# Designing a Minibinder Against a NUDIX Hydrolase, Step by Step

The target is a NUDIX hydrolase from the Rhizobium/Agrobacterium group; the chain used here may be one domain of it. Enzymes of this family typically cleave nucleoside diphosphates linked to another group.

Target sequence: MLDEREKASAVTEAEVQQAGAICLRRSKRELQVLLVTSRRTGRWGLPKGHVEPDETTAEAAAREAFEEGGVRGKVSDQPFGSFHYVKGSPGRAYRVTAHVLVARSSSKLFPEQQVRRTKWFPIDQAVREAANPGLQDLLSKLAHEPICQTMAPHR

The site combines several kinds of surface. Strands supply R43, H84, Y85, V86, K87, R92, A93 and R95, and loops add E15, N132 and the glycine-rich stretch G88 to G91. Helices contribute V11, E13, A14, P133, G134 and D137. It is a mixed patch: several positive arginines, a few acids, and some greasy or flat ground between them.

The binder is a minibinder of 86 residues.

Starting sequence: MKIYKLEIFSQDEDGKEKLLRRVESDDPEEFVKQAREALEKVFGDKPEAEDIIEALIEALSADLDRGDRTYSFEFDDKLYVVRFEN

Structure prediction before any mutation:
Amino acid sequence: MLDEREKASAVTEAEVQQAGAICLRRSKRELQVLLVTSRRTGRWGLPKGHVEPDETTAEAAAREAFEEGGVRGKVSDQPFGSFHYVKGSPGRAYRVTAHVLVARSSSKLFPEQQVRRTKWFPIDQAVREAANPGLQDLLSKLAHEPICQTMAPHR
Amino acid sequence: MKIYKLEIFSQDEDGKEKLLRRVESDDPEEFVKQAREALEKVFGDKPEAEDIIEALIEALSADLDRGDRTYSFEFDDKLYVVRFEN
């Protein structure tokens, strides 16, 4: 039987660990999600990136929200879910742990502003615009969560 | 007893998924063997696909008990979706 360290190392080598932020805001009585374009394909997805050795997935999600989307806010410590993709050359599987982040501010000056488009979508449109089927599933699930109910405009 | 299942889909330009292959087994080693064979049947002998197939099989086989997962990837300008259940 592999010890805990060997098992954890094998899983890490099999999948690259990433974290992403589902950035939420309330605008004009509607709940919106930030999507950013992938640098390679230009398709809409979450701000996301590799988890650094000394980061939690929540910390990485918050960092990437700013680096890729210019957003700062309150990130949930608990992951909302995850989604996966595979890329070739070289072949690698990626797991993205997604955390909800309630936006407090948005800036046009952020590290990747020149190579990323960003856009706030109404949550139903974000579900349709997200390129990854797993991300579409997560955003659809999020649309029915209590946080979306409590953030809905009522004044 | 777990039943491991993998389904391979292609996705058209309207986002509709077409099932290409399906694998089921309650034996984890037999499942991984059949999953690899199914992926190879879909992509044939194209050398550029081996890279993606190996990465997917490594990710799945590293922890078959981690729960349901959906992987997407592009090959030959088409999107493919692999859905895993346990």

In the starting model, the binder's helix 2 lies along the glycine-rich loop: D51 hydrogen-bonds to the backbone of S89 and G91, I52 covers V86 and G88, and A55 sits against G91 and R92. Strand 3 runs beside V86, where S72 pairs backbone to backbone, while E74 forms a salt bridge with R43. Strand 4 adds a salt bridge from R83 to D137.

Every structure and every outcome below is a model's prediction; none is a laboratory result. Each step applies its change to the incumbent, the best design so far.

## 1. L56V/E58M

Problem: How is the predicted favourability of binding affected by L56V/E58M, two changes on helix 2 of the binder?

Solution: It goes down, by a large margin in the prediction, and the incumbent stays. Both positions only graze the target, L56 at V86 and E58 at A14, and their replacements do the same. The modelled losses are next door: D51 loses its bond to the S89 backbone, I52 its contact with G88, and A55 its contact with G91. Perhaps the trimmed side chain at 56 disturbs the helix, but the two changes are not separated.

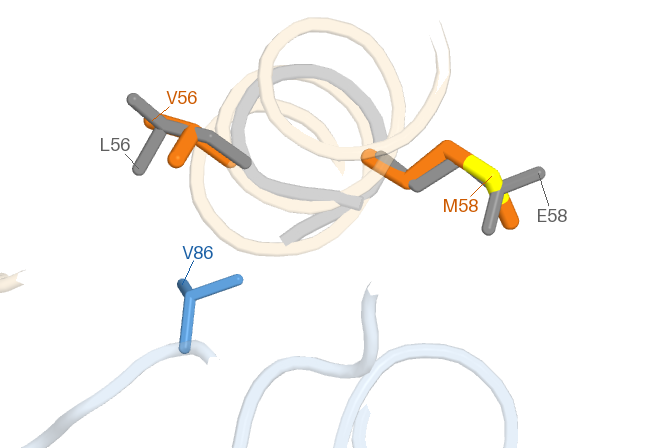
L56V and E58M near target residue V86, with old side chains in gray, new ones in orange and the target in blue. Throughout, dashed lines are the polar contacts of just the one model drawn; the discussion ignores those that don't recur across predictions.

## 2. I52N/R83E

Problem: Would I52N/R83E, one change on helix 2 and one on strand 4, be a gain or a loss for binding to the target?

Solution: A loss, and a large one as predicted; the incumbent stays. I52 covers V86 and G88 with a greasy side chain, and R83 pairs with the target's D137. The variant has no reliably modelled placement, so its new contacts cannot be read. A likely reason is charge: glutamate at 83 would face the acidic D137. Polar asparagine at 52 may also contribute, and the result cannot be divided between them.

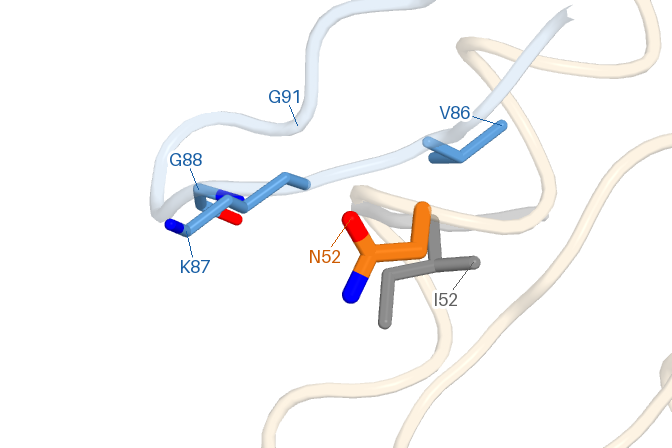
I52N with target residues V86, K87, G88 and G91.

## 3. I52Y

Problem: Had the design carried I52Y on helix 2, would it be expected to hold the target more firmly?

Solution: No, less firmly, by a plain margin in the prediction, so I52 stays. This is instructive, because Y52 gains contacts of its own: it reaches V86, K87 and G91 and hydrogen-bonds to the G88 backbone. Meanwhile D51 loses its bond to S89, A55 leaves G91, and Y71 leaves V86. The larger ring probably costs its neighbours more than it brings.

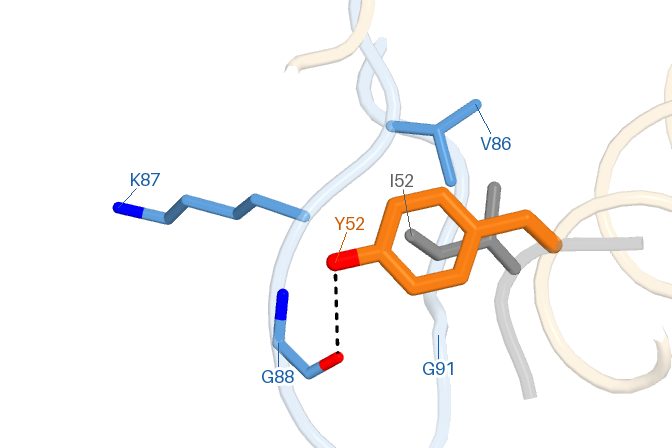
I52Y with target residues V86, K87, G88 and G91.

## 4. S72A/E74Q

Problem: Where does the S72A/E74Q variant, changed twice on strand 3, land relative to the incumbent?

Solution: On par, according to the prediction, and the incumbent is kept. S72 gives up its hydrogen bond to N132, yet A72 still pairs through its backbone with V86, now also with H84, and still touches P133. Q74 has no charge to offer R43 and makes only slight contact with it. New contacts from T70 to G134 and from L79 to P133 may offset these losses.

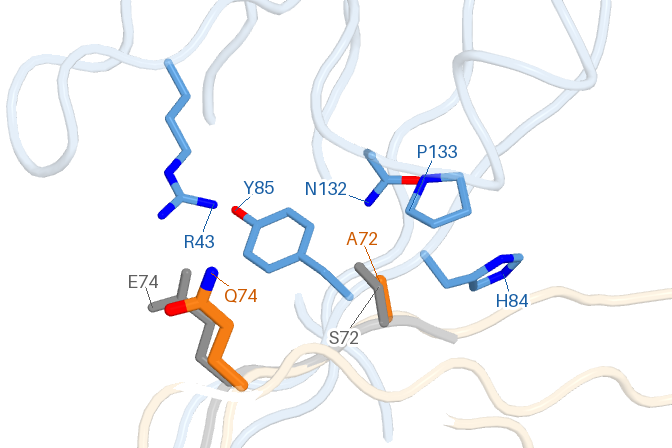
S72A and E74Q with target residues R43, H84, Y85, N132 and P133.

## 5. E74Y

Problem: Does the E74Y variant, changed on strand 3, hold on to the target more tightly?

Solution: Seemingly yes; the predicted improvement is plain, and this variant becomes the incumbent. E74 met R43 through a salt bridge. Y74 replaces that with a hydrogen bond and broad contact against the same arginine, a sensible match because aromatic rings often stack well with arginine. L56 also gains contact with V86, and L79 with P133.

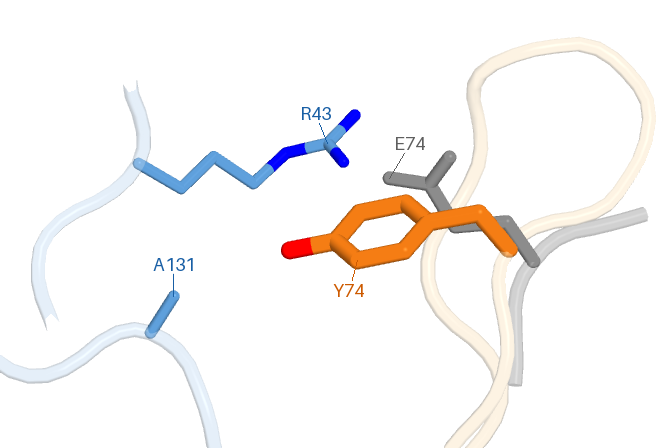
E74Y with target residues R43 and A131.

## 6. A55H/Y74R

Problem: How is the modelled favourability of binding affected by A55H on helix 2 together with Y74R on strand 3?

Solution: It goes down sharply in the prediction, and the incumbent stays. Small A55 rests against G91 and R92, while Y74 engages R43. The model gives no dependable position for the variant, so the new contacts stay unknown. Arginine at 74 would probably repel R43, since both are positive. Histidine at 55 is also much bulkier than alanine, and the pair cannot be untangled.

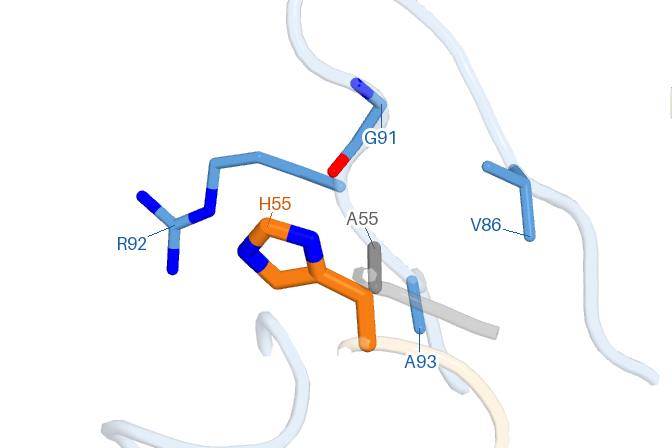
A55H with target residues V86, G91, R92 and A93.

## 7. A59I/R69F/S72E/L79Q

Problem: Would A59I/R69F/S72E/L79Q, spread over helix 2 and strands 3 and 4, be a gain or a loss for binding?

Solution: A loss, predicted to be large; the incumbent stays. In the incumbent, A59 touches E15, R69 lies against H84, S72 bonds with V86 and N132, and L79 meets P133. The variant's placement is too uncertain to show what replaces these contacts. With four changes at once, no single culprit can be named, though a charged glutamate beside P133 looks like a poor exchange.

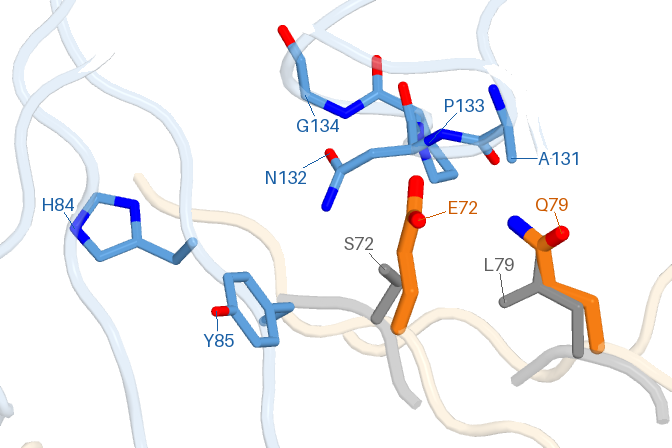
S72E and L79Q, the variant laid onto the earlier design's pose, with target residues H84, Y85, A131, N132, P133 and G134.

## 8. R69N/F73L

Problem: If the design carried R69N/F73L, both on strand 3, would it be expected to hold the target more firmly?

Solution: No, far less firmly as predicted, and the incumbent stays. R69 lies against H84 and F73 against V86. Both replacements are smaller, and F73L also removes an aromatic ring, so lost contact surface is a plausible reason. The variant has no trustworthy modelled position, so this cannot be checked, nor can the two changes be told apart.

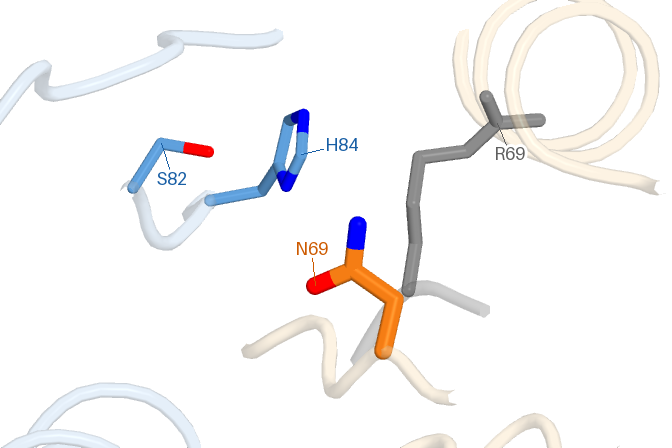
R69N with target residues S82 and H84.

## 9. E58K/T70I/S72Y/Y74E

Problem: Where does E58K/T70I/S72Y/Y74E, one change on helix 2 and three on strand 3, land relative to the incumbent?

Solution: Above it, by a plain predicted margin, so it becomes the new incumbent. Y72 keeps the backbone pairing with V86 and spreads over A131, N132 and P133, giving up the serine's bond to N132. E74 returns, bridging to R40 as well as R43. K58 now rests on A14, while I70 makes only light contact, as T70 did. There are costs: R83 loses its salt bridge with D137, and D51 loses packing against G91. The added aromatic surface at 72 may help, but the four changes share the credit.

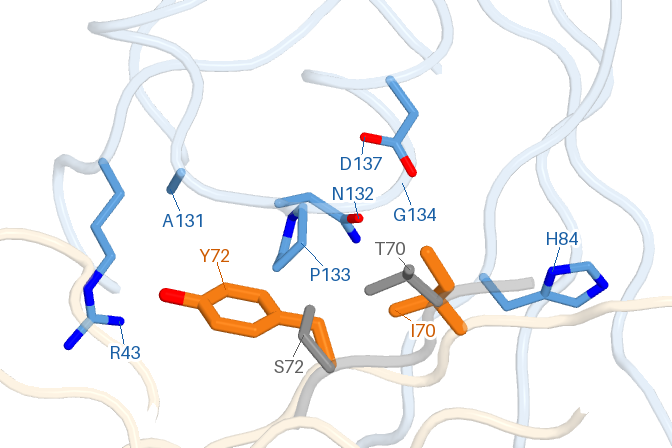
S72Y and T70I with target residues R43, H84, A131, N132, P133, G134 and D137.

## 10. A59V

Problem: Does the A59V variant, changed on helix 2, hold on to the target more tightly?

Solution: Seemingly not; its predicted grip stays similar, and the incumbent is kept. V59 extends the alanine's contact with E15 to A14 and A93, as a slightly larger greasy side chain can. Nearby, though, Y71 loses its hydrogen bond to E15, which may cancel the benefit.

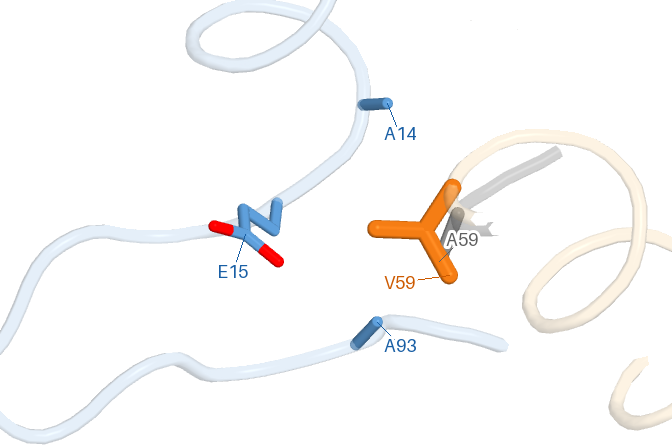
A59V with target residues A14, E15 and A93.

## 11. D51E

Problem: How is the predicted favourability of binding affected by D51E on helix 2?

Solution: It is essentially unaffected, and D51 stays in the incumbent. E51 keeps the hydrogen bonds to the backbone of S89 and G91, losing only contact with P90. Both side chains carry the same acidic group, which probably explains the tie.

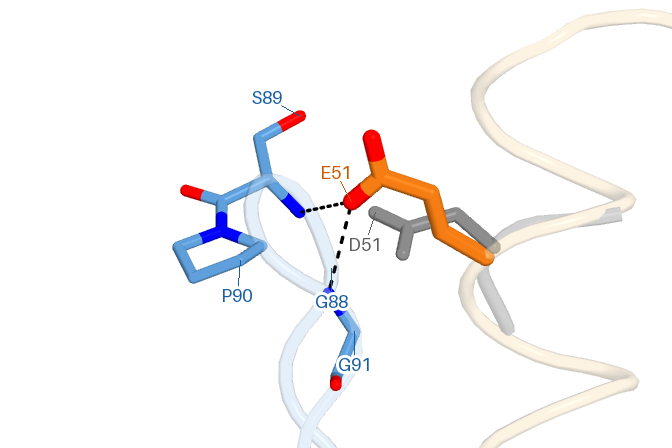
D51E with target residues G88, S89, P90 and G91.

## 12. A59R/F73M

Problem: Would A59R on helix 2 with F73M on strand 3 be a gain or a loss for binding?

Solution: A loss, and a large one in the prediction; the incumbent stays. A59 sits beside E15 and F73 beside V86. The variant cannot be placed with any certainty. Arginine might be expected to like acidic E15, but it is far larger than alanine and may not fit. F73M also gives up a ring, so the blame remains shared.

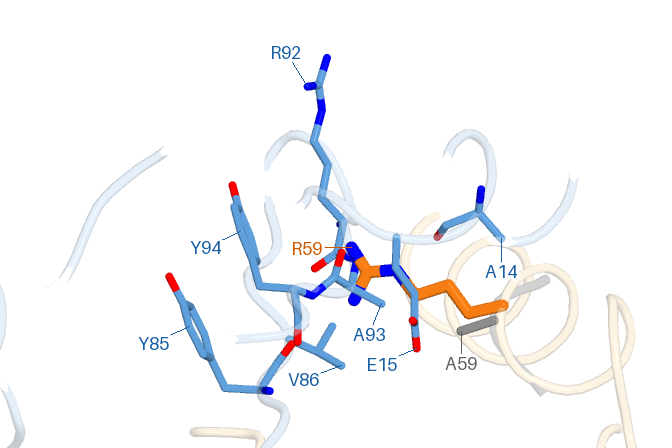
A59R, the variant laid onto the earlier design's pose, with target residues A14, E15, Y85, V86, R92, A93 and Y94.

## 13. D63N/L79Q

Problem: Had the design carried D63N in a loop and L79Q on strand 4, would it be expected to hold the target more firmly?

Solution: Yes, more firmly, by a plain predicted margin, and this becomes the incumbent. Q79 stays against R43, where a polar side chain plausibly suits better than leucine. N63 makes only faint contact, now with E15 instead of K7 and V11. Elsewhere, the binder's Q11 gains a hydrogen bond to the A131 backbone and its E13 a salt bridge with R43. The two changes are not tested apart.

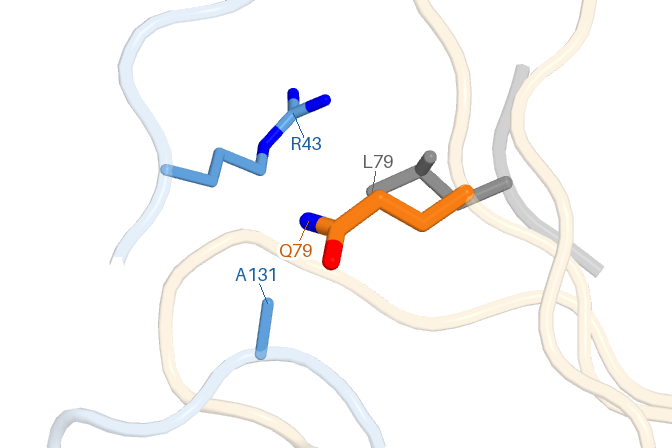
L79Q with target residues R43 and A131.

## 14. E13D/E17K/A59V/R66K

Problem: Where does E13D/E17K/A59V/R66K, spread over loops, strand 2 and helix 2 of the binder, land relative to the incumbent?

Solution: On par in the prediction, so the incumbent stays. D13 keeps the salt bridge with R43, K17 gains contact with P133, and V59 adds A93 to the alanine's contact with E15. K66 only brushes V11, whereas R66 sits close to the like-charged R95. Two of the swaps preserve charge, which may be why so little shifts.

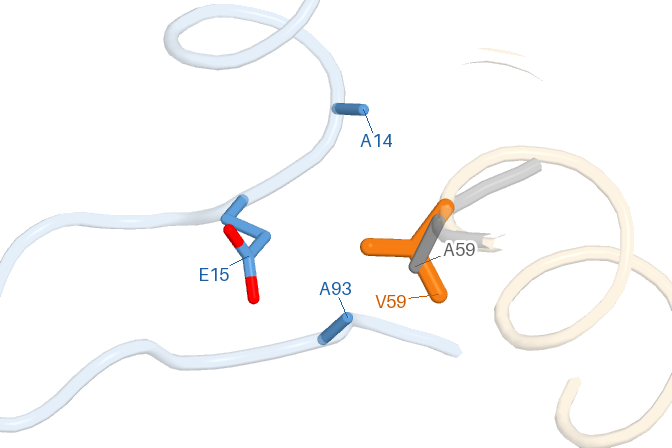
A59V with target residues A14, E15 and A93.

## 15. A55Y/E74L

Problem: Does the A55Y/E74L variant, changed on helix 2 and strand 3, hold on to the target more tightly?

Solution: Seemingly not; its predicted grip loosens greatly, and the incumbent stays. A55 nestles against G91 and R92, while E74 bonds to T41 and bridges to R43. Leucine cannot form that salt bridge, and tyrosine is much larger than alanine. Either could be responsible, and the variant has no dependable modelled position to settle it.

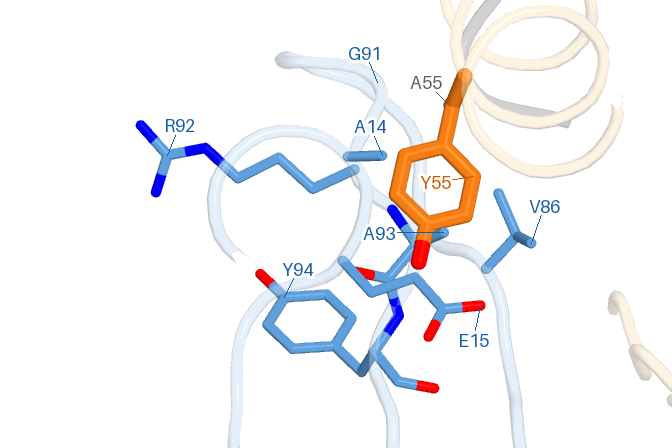
A55Y, the variant laid onto the earlier design's pose, with target residues A14, E15, V86, G91, R92, A93 and Y94.

## The best design and what this target wants

The overall best is the design from step 13, predicted to be far better than the start. It carries E58K, D63N, T70I, S72Y and L79Q; position 74 is back to its original glutamate.

Final sequence: MKIYKLEIFSQDEDGKEKLLRRVESDDPEEFVKQAREALEKVFGDKPEAEDIIEALIKALSANLDRGDRIYYFEFDDKQYVVRFEN

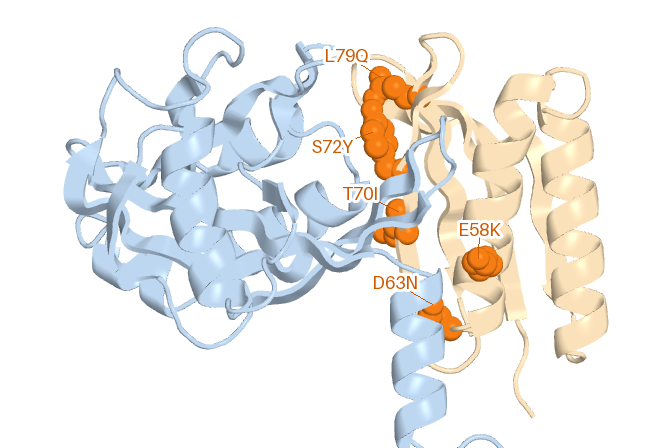
The whole final complex, with the target in pale blue, the binder in pale orange, and side chains that differ from the start as orange spheres.

The predictions favor a helix that sits close to the glycine-rich loop. Position 51 wants a short acid, aspartate or glutamate, to bond with the loop's backbone. Position 52 favors isoleucine: tyrosine alone is predicted worse, and asparagine fails in a pair. Position 55 seems to want alanine, since histidine and tyrosine both appear in heavily losing pairs. Position 59 accepts alanine or valine, while isoleucine and arginine appear only in losing combinations.

On strand 3, the predictions favor keeping R69 against H84 and F73 against V86, although their replacements were never tested alone. Position 72 tolerates alanine alongside E74Q, and tyrosine belongs to a winning set. Position 74 faces R43 and suits glutamate or tyrosine; arginine and leucine there come only with large predicted losses, each beside a change at 55. On strand 4, glutamine at 79 sits in both a losing and a winning set, so its neighbours matter.

The broad lesson is to offer acids or an aromatic ring to R43, keep the helix slim at the glycine-rich loop, and avoid placing positive charge against the arginines. More contacts at one residue do not guarantee a better prediction, as I52Y shows, and a lost salt bridge need not ruin one, as R83 shows in step 9.